# Side-chain choices in a nanobody against a FeoA family protein

The target is a FeoA family protein from Thermoprotei: MLTLDKARPGARLRIVSMDGRGWVQRLYQMGLLPGSIVEIVSNYGAGPVVLRVMGAEVAVGRGIARRIYVEEVKES

The starting nanobody, numbered sequentially along its chain, is: EVQLVESGGGVVQPGGSLRLSCAASGFTLSDDFMYWYRQAAGIERELIAAILNDGSNVYVDSVKGRFTISRDNSENTMYLQMNSLRAEDTGLYYCARLKLYYDPSGRISFDLSWGQGTLVTVSS

Folding the sequences together gives this model.
Amino acid sequence: MLTLDKARPGARLRIVSMDGRGWVQRLYQMGLLPGSIVEIVSNYGAGPVVLRVMGAEVAVGRGIARRIYVEEVKES
Amino acid sequence: EVQLVESGGGVVQPGGSLRLSCAASGFTLSDDFMYWYRQAAGIERELIAAILNDGSNVYVDSVKGRFTISRDNSENTMYLQMNSLRAEDTGLYYCARLKLYYDPSGRISFDLSWGQGTLVTVSS
């Protein structure tokens, strides 16, 4: 199972689940919703993972990124 | 059984308005996340608006300020008010129900149910 902190730049991913409690509601409000598609803008292995979701760029810290589960979206 | 029935689609001129409805049965609409998706010809469905179980709203940037998601709990119905419509808004609009549940490990998973869609055409 792939987590957001291990996603490569340029990947398009669907959010399939999250581990968490009260702070996940804030992620939902930024567009990081179950079933939504994100595109990875940058991930250098240290520092935040930068992604694009619902038209906006969002920076996600690595501790939170490890708790967001994703699957690759394949075209064709 | 869960059913979602969209209505309110039609043909409008640019700058016009439409209100879409999603009548829900088989569940209480306010207990779940409710989504609107849009699908233009040749493109995958895109999530454009959500109303969460706490009542908060989320929109894709391209519709912010023009579209408003809402619900009427007494009628178990969700709405999408679409103003200032543009040709790029043309497509098939789906409502969807996302039911969240937790497994024993505390991981959040979901189940997604769809309506049949209602067609919106914005043409000059």
């Amino acid at each position: 199972m792939l987590t957001l902190d291990k996603a490569r730049p340029g990947a398009r991913l669907r959010i399939v689940s999250m581990d968490g409690r009260g702070w996940v509601q804030r992620l939902y409000q930024m567009g990081l919703l179950p079933g939504s598609i994100v595109e990875i803008v940058s991930n250098y292995g240290a520092g935040p993972v930068v992604l694009r979701v619902m038209g906006a760029e969002v920076a996600v810290g690595r501790g939170i990124a490890r708790r967001i589960y994703v699957e690759e979206v394949k075209e064709s | 059984e869960v059913q979602l029935v969209e209505s309110g689609g039609g043909v409008v001129q640019p700058g016009g308005s439409l209100r879409l409805s999603c009548a829900a049965s088989g569940f209480t609409l306010s207990d779940d996340f409710m989504y609107w998706y849009r699908q233009a010809a040749g493109i995958e469905r895109e999530l454009i608006a959500a109303i969460l179980n706490d009542g908060s709203n989320v929109y894709v940037d391209s519709v912010k300020g023009r579209f408003t998601i809402s619900r009427d709990n007494s009628e178990n119905t969700m709405y999408l008010q679409m103003n200032s419509l543009r040709a790029e808004d043309t497509g098939l609009y789906y409502c969807a129900r996302l039911k969240l549940y937790y497994d024993p490990s505390g991981r959040i998973s979901f189940d997604l149910s769809w309506g049949q869609g209602t067609l919106v055409t914005v043409s000059s």

All structures here are models, and every effect on binding is a prediction that has not been checked by experiment.

## CDR2 and CDR3 at the target surface

The first candidate carries Y59->H in CDR2, and it ranks worse than the starting design. Y59 only grazes target M54, yet with the smaller, more polar histidine the model cannot place the nanobody reliably. So light a contact does not explain the result, though the tyrosine may support its binder neighbours V58 and V60, which both rest against that methionine. The start remains the working design.

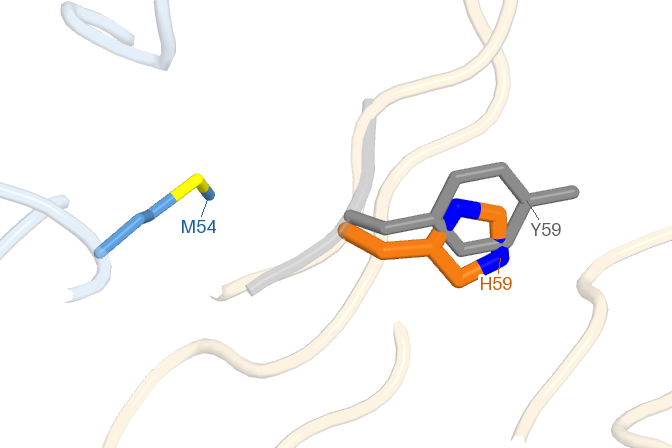
Y59->H beside target M54, with the old side chain in gray, the new one in orange and the target in blue. Only one of the repeated predictions is pictured each time, with dashes for its possible hydrogen bonds; a bond that most other predictions lack is treated as absent in the text.

In CDR3, I108->R is predicted to weaken binding. I108 makes a backbone-to-backbone hydrogen bond with M18, on a target strand, while the arginine candidate has no dependable binding mode. Arginine has the same backbone groups to offer, so the likely trouble is fitting a long, charged side chain where the two main chains meet. The β-branched isoleucine, which also favors an extended backbone, stays.

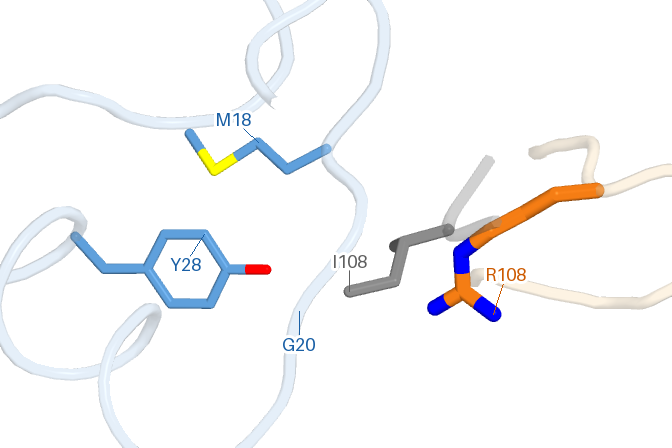
I108->R laid onto the earlier design's pose, with target M18, G20 and Y28.

One residue earlier, R107->T makes the nanobody far less likely to bind, by the model. R107 lies against target S17 and Y69, forms a salt bridge with target D19 and hydrogen-bonds to that same Y69. Threonine is short and neutral, so it presumably can neither span the distance nor pair with the carboxylate. No convincing complex emerges, and arginine is retained.

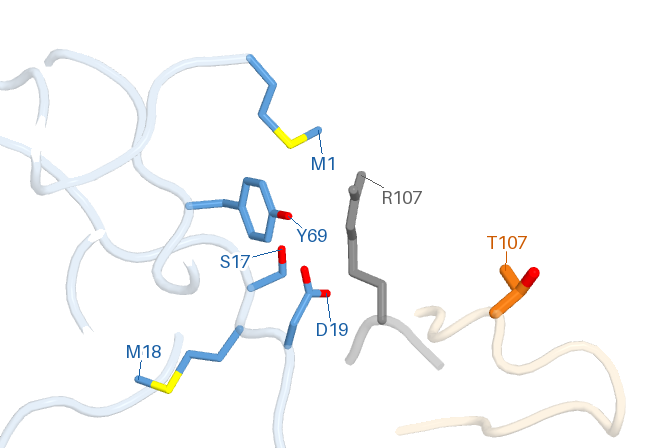
R107->T overlaid on the earlier design's pose, with target M1, S17, M18, D19 and Y69.

## CDR1 and the edge of CDR2

With Y35->H in CDR1, the modelled interaction gets weaker. Y35 sets its ring against target L33 and hydrogen-bonds to the backbone of target P34. Histidine is also aromatic and can donate a hydrogen bond, but it is shorter and probably cannot do both jobs from this position. The candidate's placement is uncertain, and it is dropped.

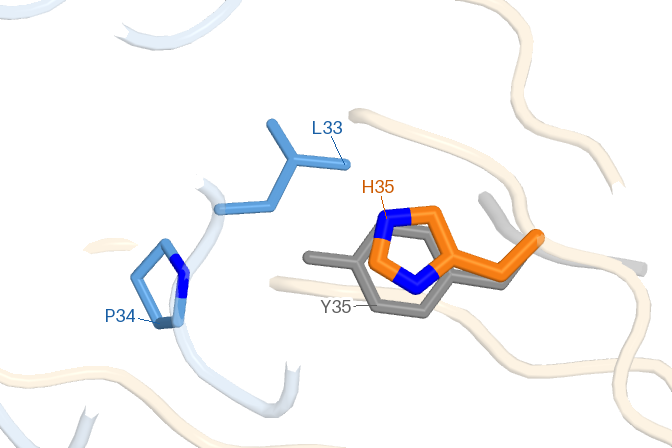
Y35->H next to target L33 and P34.

The CDR2 substitution N57->T ranks better and becomes part of the working design. Neither asparagine nor threonine holds a lasting contact with the target, and the only change elsewhere is that binder V58 stops touching target Q29. The contacts therefore do not explain the gain. One possibility is that threonine, which is well suited to β structure, steadies this stretch of CDR2.

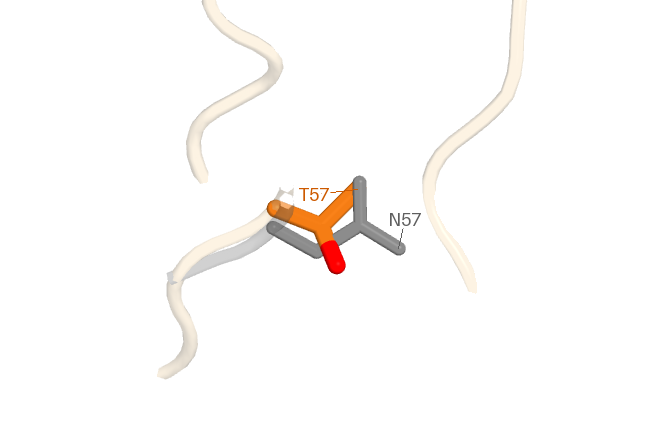
N57->T, with no target residue close enough to be drawn.

## Around target D19 and L33

On the new working design, R107->M has a strongly negative predicted effect and is not kept. The model finds no trustworthy arrangement to replace the one in which arginine meets target D19 and Y69. Methionine preserves much of the length and flexibility that threonine lacks, so a long side chain alone seems insufficient. Both replacements remove the guanidinium group, with its positive charge and hydrogen-bond donors.

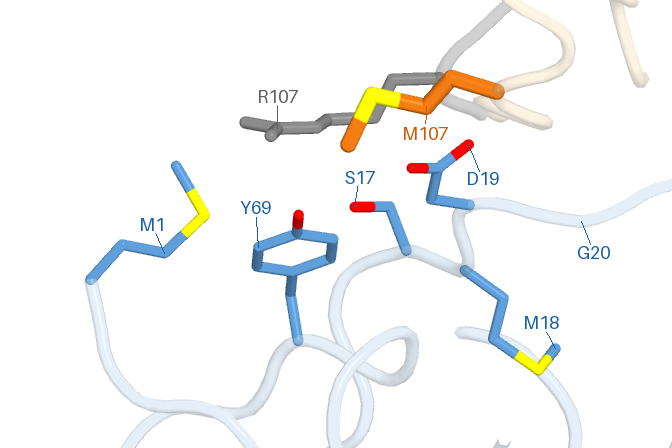
R107->M among target M1, S17, M18, D19, G20 and Y69.

A50->Y, in CDR2, ranks far worse than the working design. A50 makes only glancing contact with target L33, which can look like an invitation to add bulk. With tyrosine, however, the nanobody no longer settles into a clear position. The ring probably needs more room than this spot offers, and alanine stays.

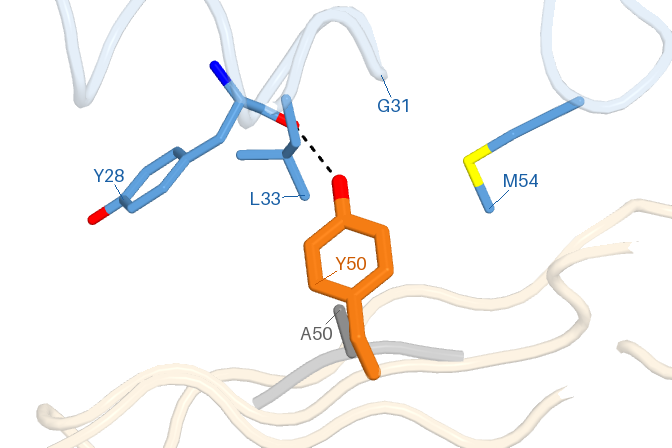
A50->Y with target Y28, G31, L33 and M54.

Further along CDR2, V58->K is predicted to weaken binding. Valine sits against the hydrophobic target pair L33 and M54, whereas lysine touches target M30 and M54, and the nanobody shifts. Binder Y35 moves its hydrogen bond from the backbone of target P34 to that of Y28, binder Y37 takes over the bond to P34, and binder F33 meets target Q29.

The shift also breaks the salt bridge from binder E44 to target R12 and separates binder L52 from target Y28. The new contacts apparently fail to make up for the old ones, so valine is kept.

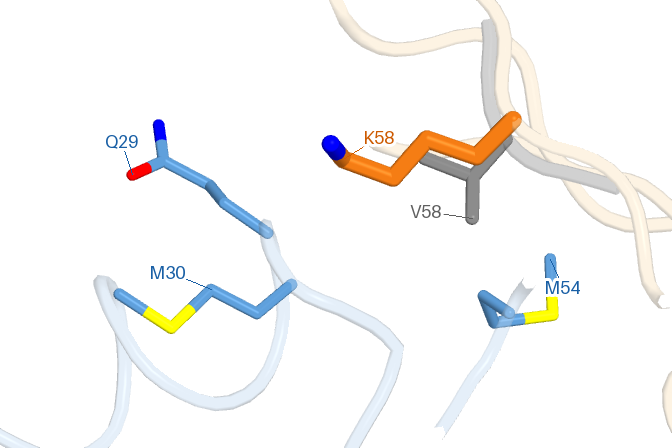
V58->K with target Q29, M30 and M54, the old binder laid onto the new pose.

## The end of CDR3

The modelled interaction gets much weaker with F110->Q. F110 covers target V16, P34 and G35, a largely nonpolar surface that suits a broad, flat ring. Glutamine is flexible and polar, and burying its amide there would probably cost hydrogen bonds to water with little in return. The candidate has no well-defined binding mode and is set aside.

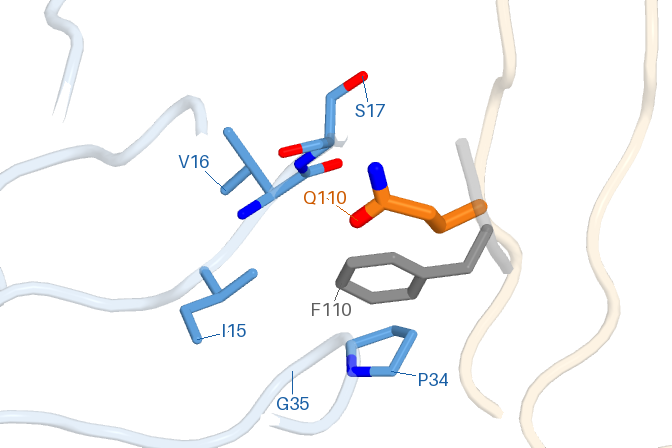
F110->Q placed on the earlier design's pose, with target I15, V16, S17, P34 and G35.

Two residues on, L112->Q makes the nanobody more likely to bind, by the model, and it is carried forward. Neither side chain touches the target consistently. Elsewhere, binder L52 gains contact with target L33 and binder R107 settles against target M18 and D19, while a backbone hydrogen bond between binder G106 and target G20 disappears.

The benefit looks indirect, perhaps a small adjustment in how CDR3 sits. Compared with position 110, this suggests that swapping a hydrophobic residue for glutamine depends heavily on whether that residue is covering target surface.

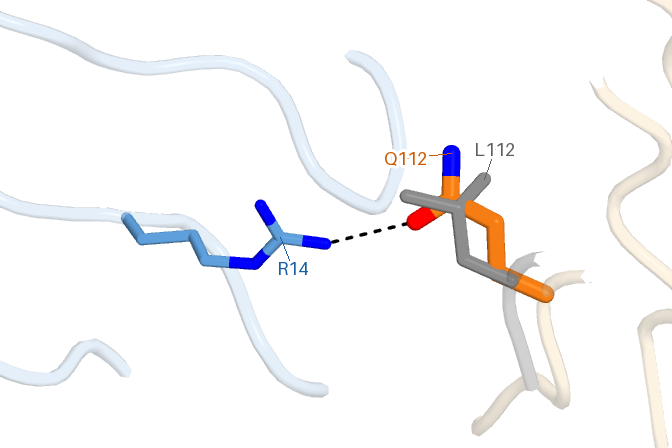
L112->Q with target R14.

## The target loops at P34 and D19

Back in CDR1, Y35->D ranks far worse and is discarded. The model cannot dock this candidate with confidence. Aspartate has no ring to lay against target L33, and its carboxylate cannot donate a hydrogen bond to the backbone carbonyl of target P34. Taken with the histidine result, this suggests that the position needs tyrosine's reach, ring and hydroxyl together.

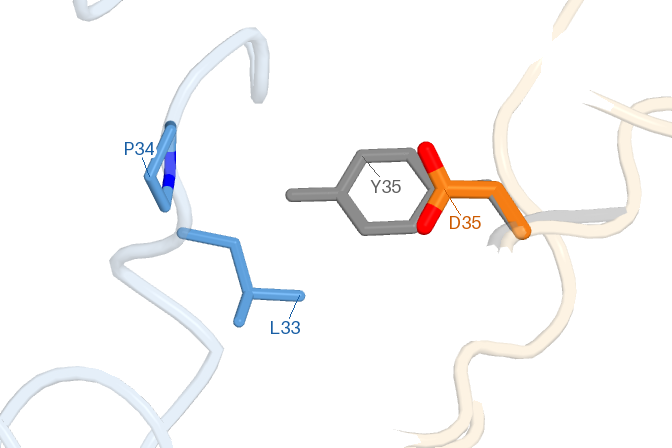
Y35->D superimposed on the earlier design's pose, with target L33 and P34.

R107->M comes up again, now alongside Q112, and is predicted to weaken binding sharply. In this working design the arginine lies along target M18, D19 and Y69, and methionine once more leaves the complex poorly defined. The change at 112 does not appear to ease the dependence on arginine, which stays.

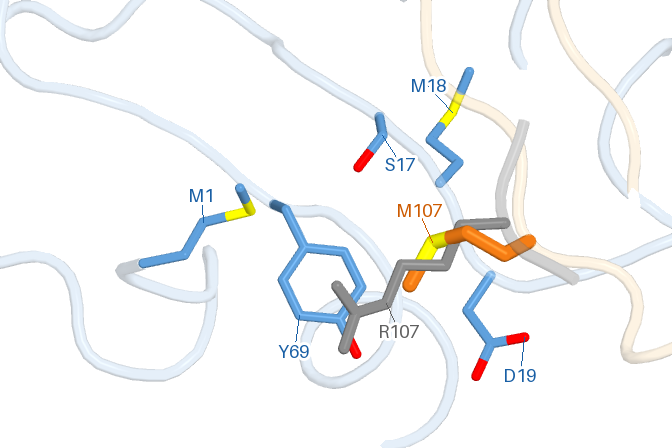
R107->M with target M1, S17, M18, D19 and Y69.

At the base of CDR3, the predicted effect of L98->V is positive, and valine joins the working design. Leucine presses against target P34, while the shorter valine only brushes it. Binder V58 regains its contact with target Q29, and binder L52 loses its contact with target L33. The contacts alone do not account for the improvement, but a smaller residue may let the surrounding side chains fit more comfortably around the proline.

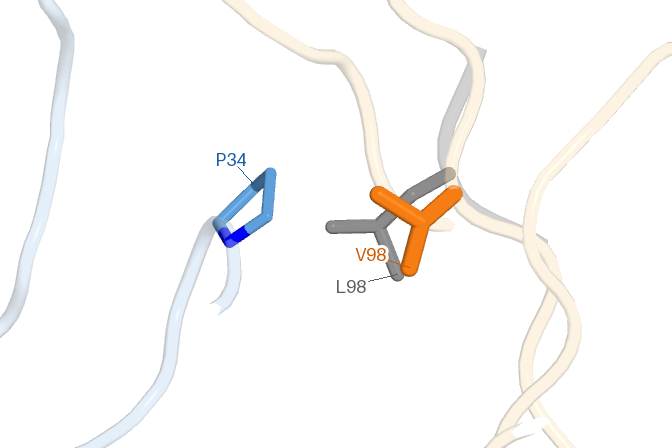
L98->V beside target P34.

## CDR2 against target Q29 and M54

The candidate with V58->Y is far less likely to bind, by the model. Valine touches target Q29, L33 and M54. Tyrosine keeps Q29 and M54 and adds hydrogen bonds to the backbone of target Y28 and Q29, but it gives up L33. Binder F33 also loses target L33, although binder L52 picks it up, and the backbone hydrogen bond between binder D61 and target M54 breaks. The large ring seems to buy its hydrogen bonds at the expense of the surrounding fit, and it is not adopted.

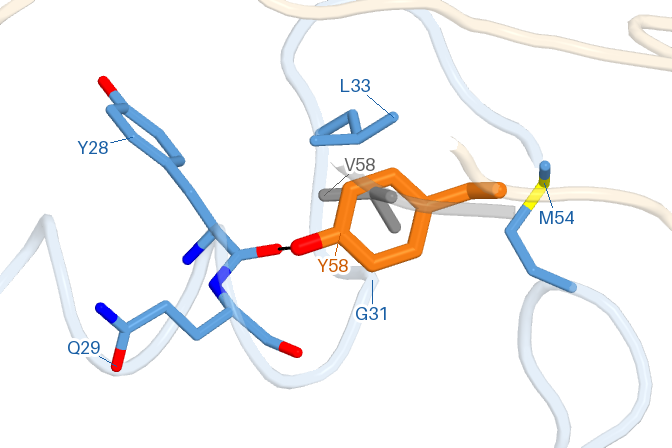
V58->Y with target Y28, Q29, G31, L33 and M54.

Retried on the current working design, V58->K ranks far worse. Lysine touches target Q29 and M54 and hydrogen-bonds to the Q29 backbone. As with tyrosine, target L33 loses contact with binder positions 58 and 33 while gaining binder L52. Every replacement tried at 58 gives up that position's contact with the target leucine, which suggests that compact, nonpolar valine fits here in a way longer side chains cannot. Valine remains.

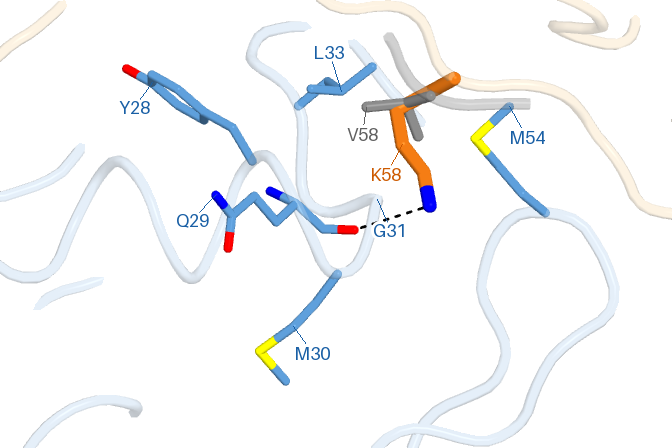
V58->K with target Y28, Q29, M30, G31, L33 and M54.

## Near target R21 and L33

Y102->T, in CDR3, leaves predicted binding about the same. Y102 only skims target G20 and R21, threonine makes no persistent contact, and binder S56 gains a hydrogen bond to target Q29. The ring appears to contribute little at this edge of the interface. With no clear advantage to the substitution, the working design keeps tyrosine.

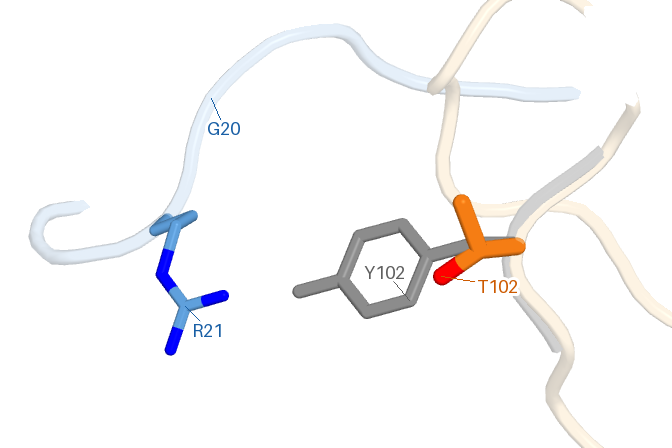
Y102->T near target G20 and R21.

With A50->I in CDR2, the modelled interaction gets much weaker. In place of alanine's light touch on target L33, there is no reliable complex at all, so alanine is kept. Isoleucine is chemically a good partner for leucine, yet it fares poorly just as tyrosine does, which points to size as the likely problem.

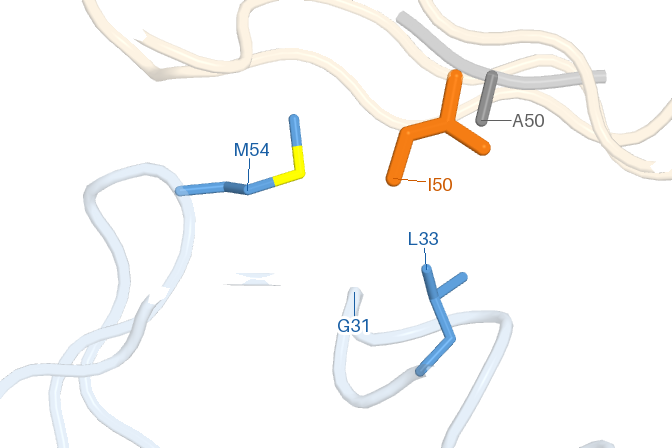
A50->I with target G31, L33 and M54.

## The whole interface

The best design of the series combines N57->T, L112->Q and L98->V. It ranks far better than the start, and its interface is predicted with confidence.

Its sequence is: EVQLVESGGGVVQPGGSLRLSCAASGFTLSDDFMYWYRQAAGIERELIAAILNDGSTVYVDSVKGRFTISRDNSENTMYLQMNSLRAEDTGLYYCARVKLYYDPSGRISFDQSWGQGTLVTVSS

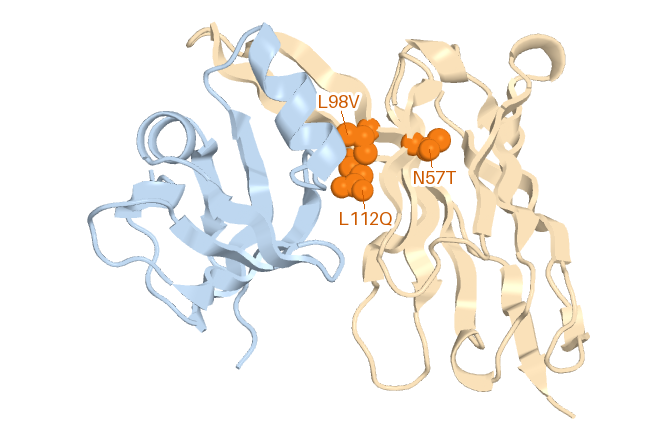
The final complex, with the target in pale blue, the binder in pale orange and the side chains that differ from the start as orange spheres.

The predictions favor a binder that covers the nonpolar surface around target L33 and P34 with well-fitted rings. Binder Y35 supplies both a ring and a hydrogen bond to the target backbone, and binder F110 spans target V16, P34 and G35. Binder F33, L52 and L100 extend this cover to target Y28, though no substitution tests them. Beside target M54, the preference is for a compact hydrophobic residue at binder position 58. The binder's untested L47, V60 and D61 also meet that methionine, while its E44 pairs with target R12.

Along the target strand ending at M18, the models favor arginine at binder position 107, where it reaches target D19 and Y69. They also favor isoleucine at 108, which pairs its backbone with target M18 and, in the final design, touches target G20 and V24.

The changes to avoid, by these predictions, are added bulk at binder position 50, long or charged side chains at 58 and 108, loss of the arginine at 107, and smaller polar replacements for the aromatics at 35, 59 and 110. The favored substitutions, T57, V98 and Q112, make little or no direct contact with the target and leave the main contact residues in place.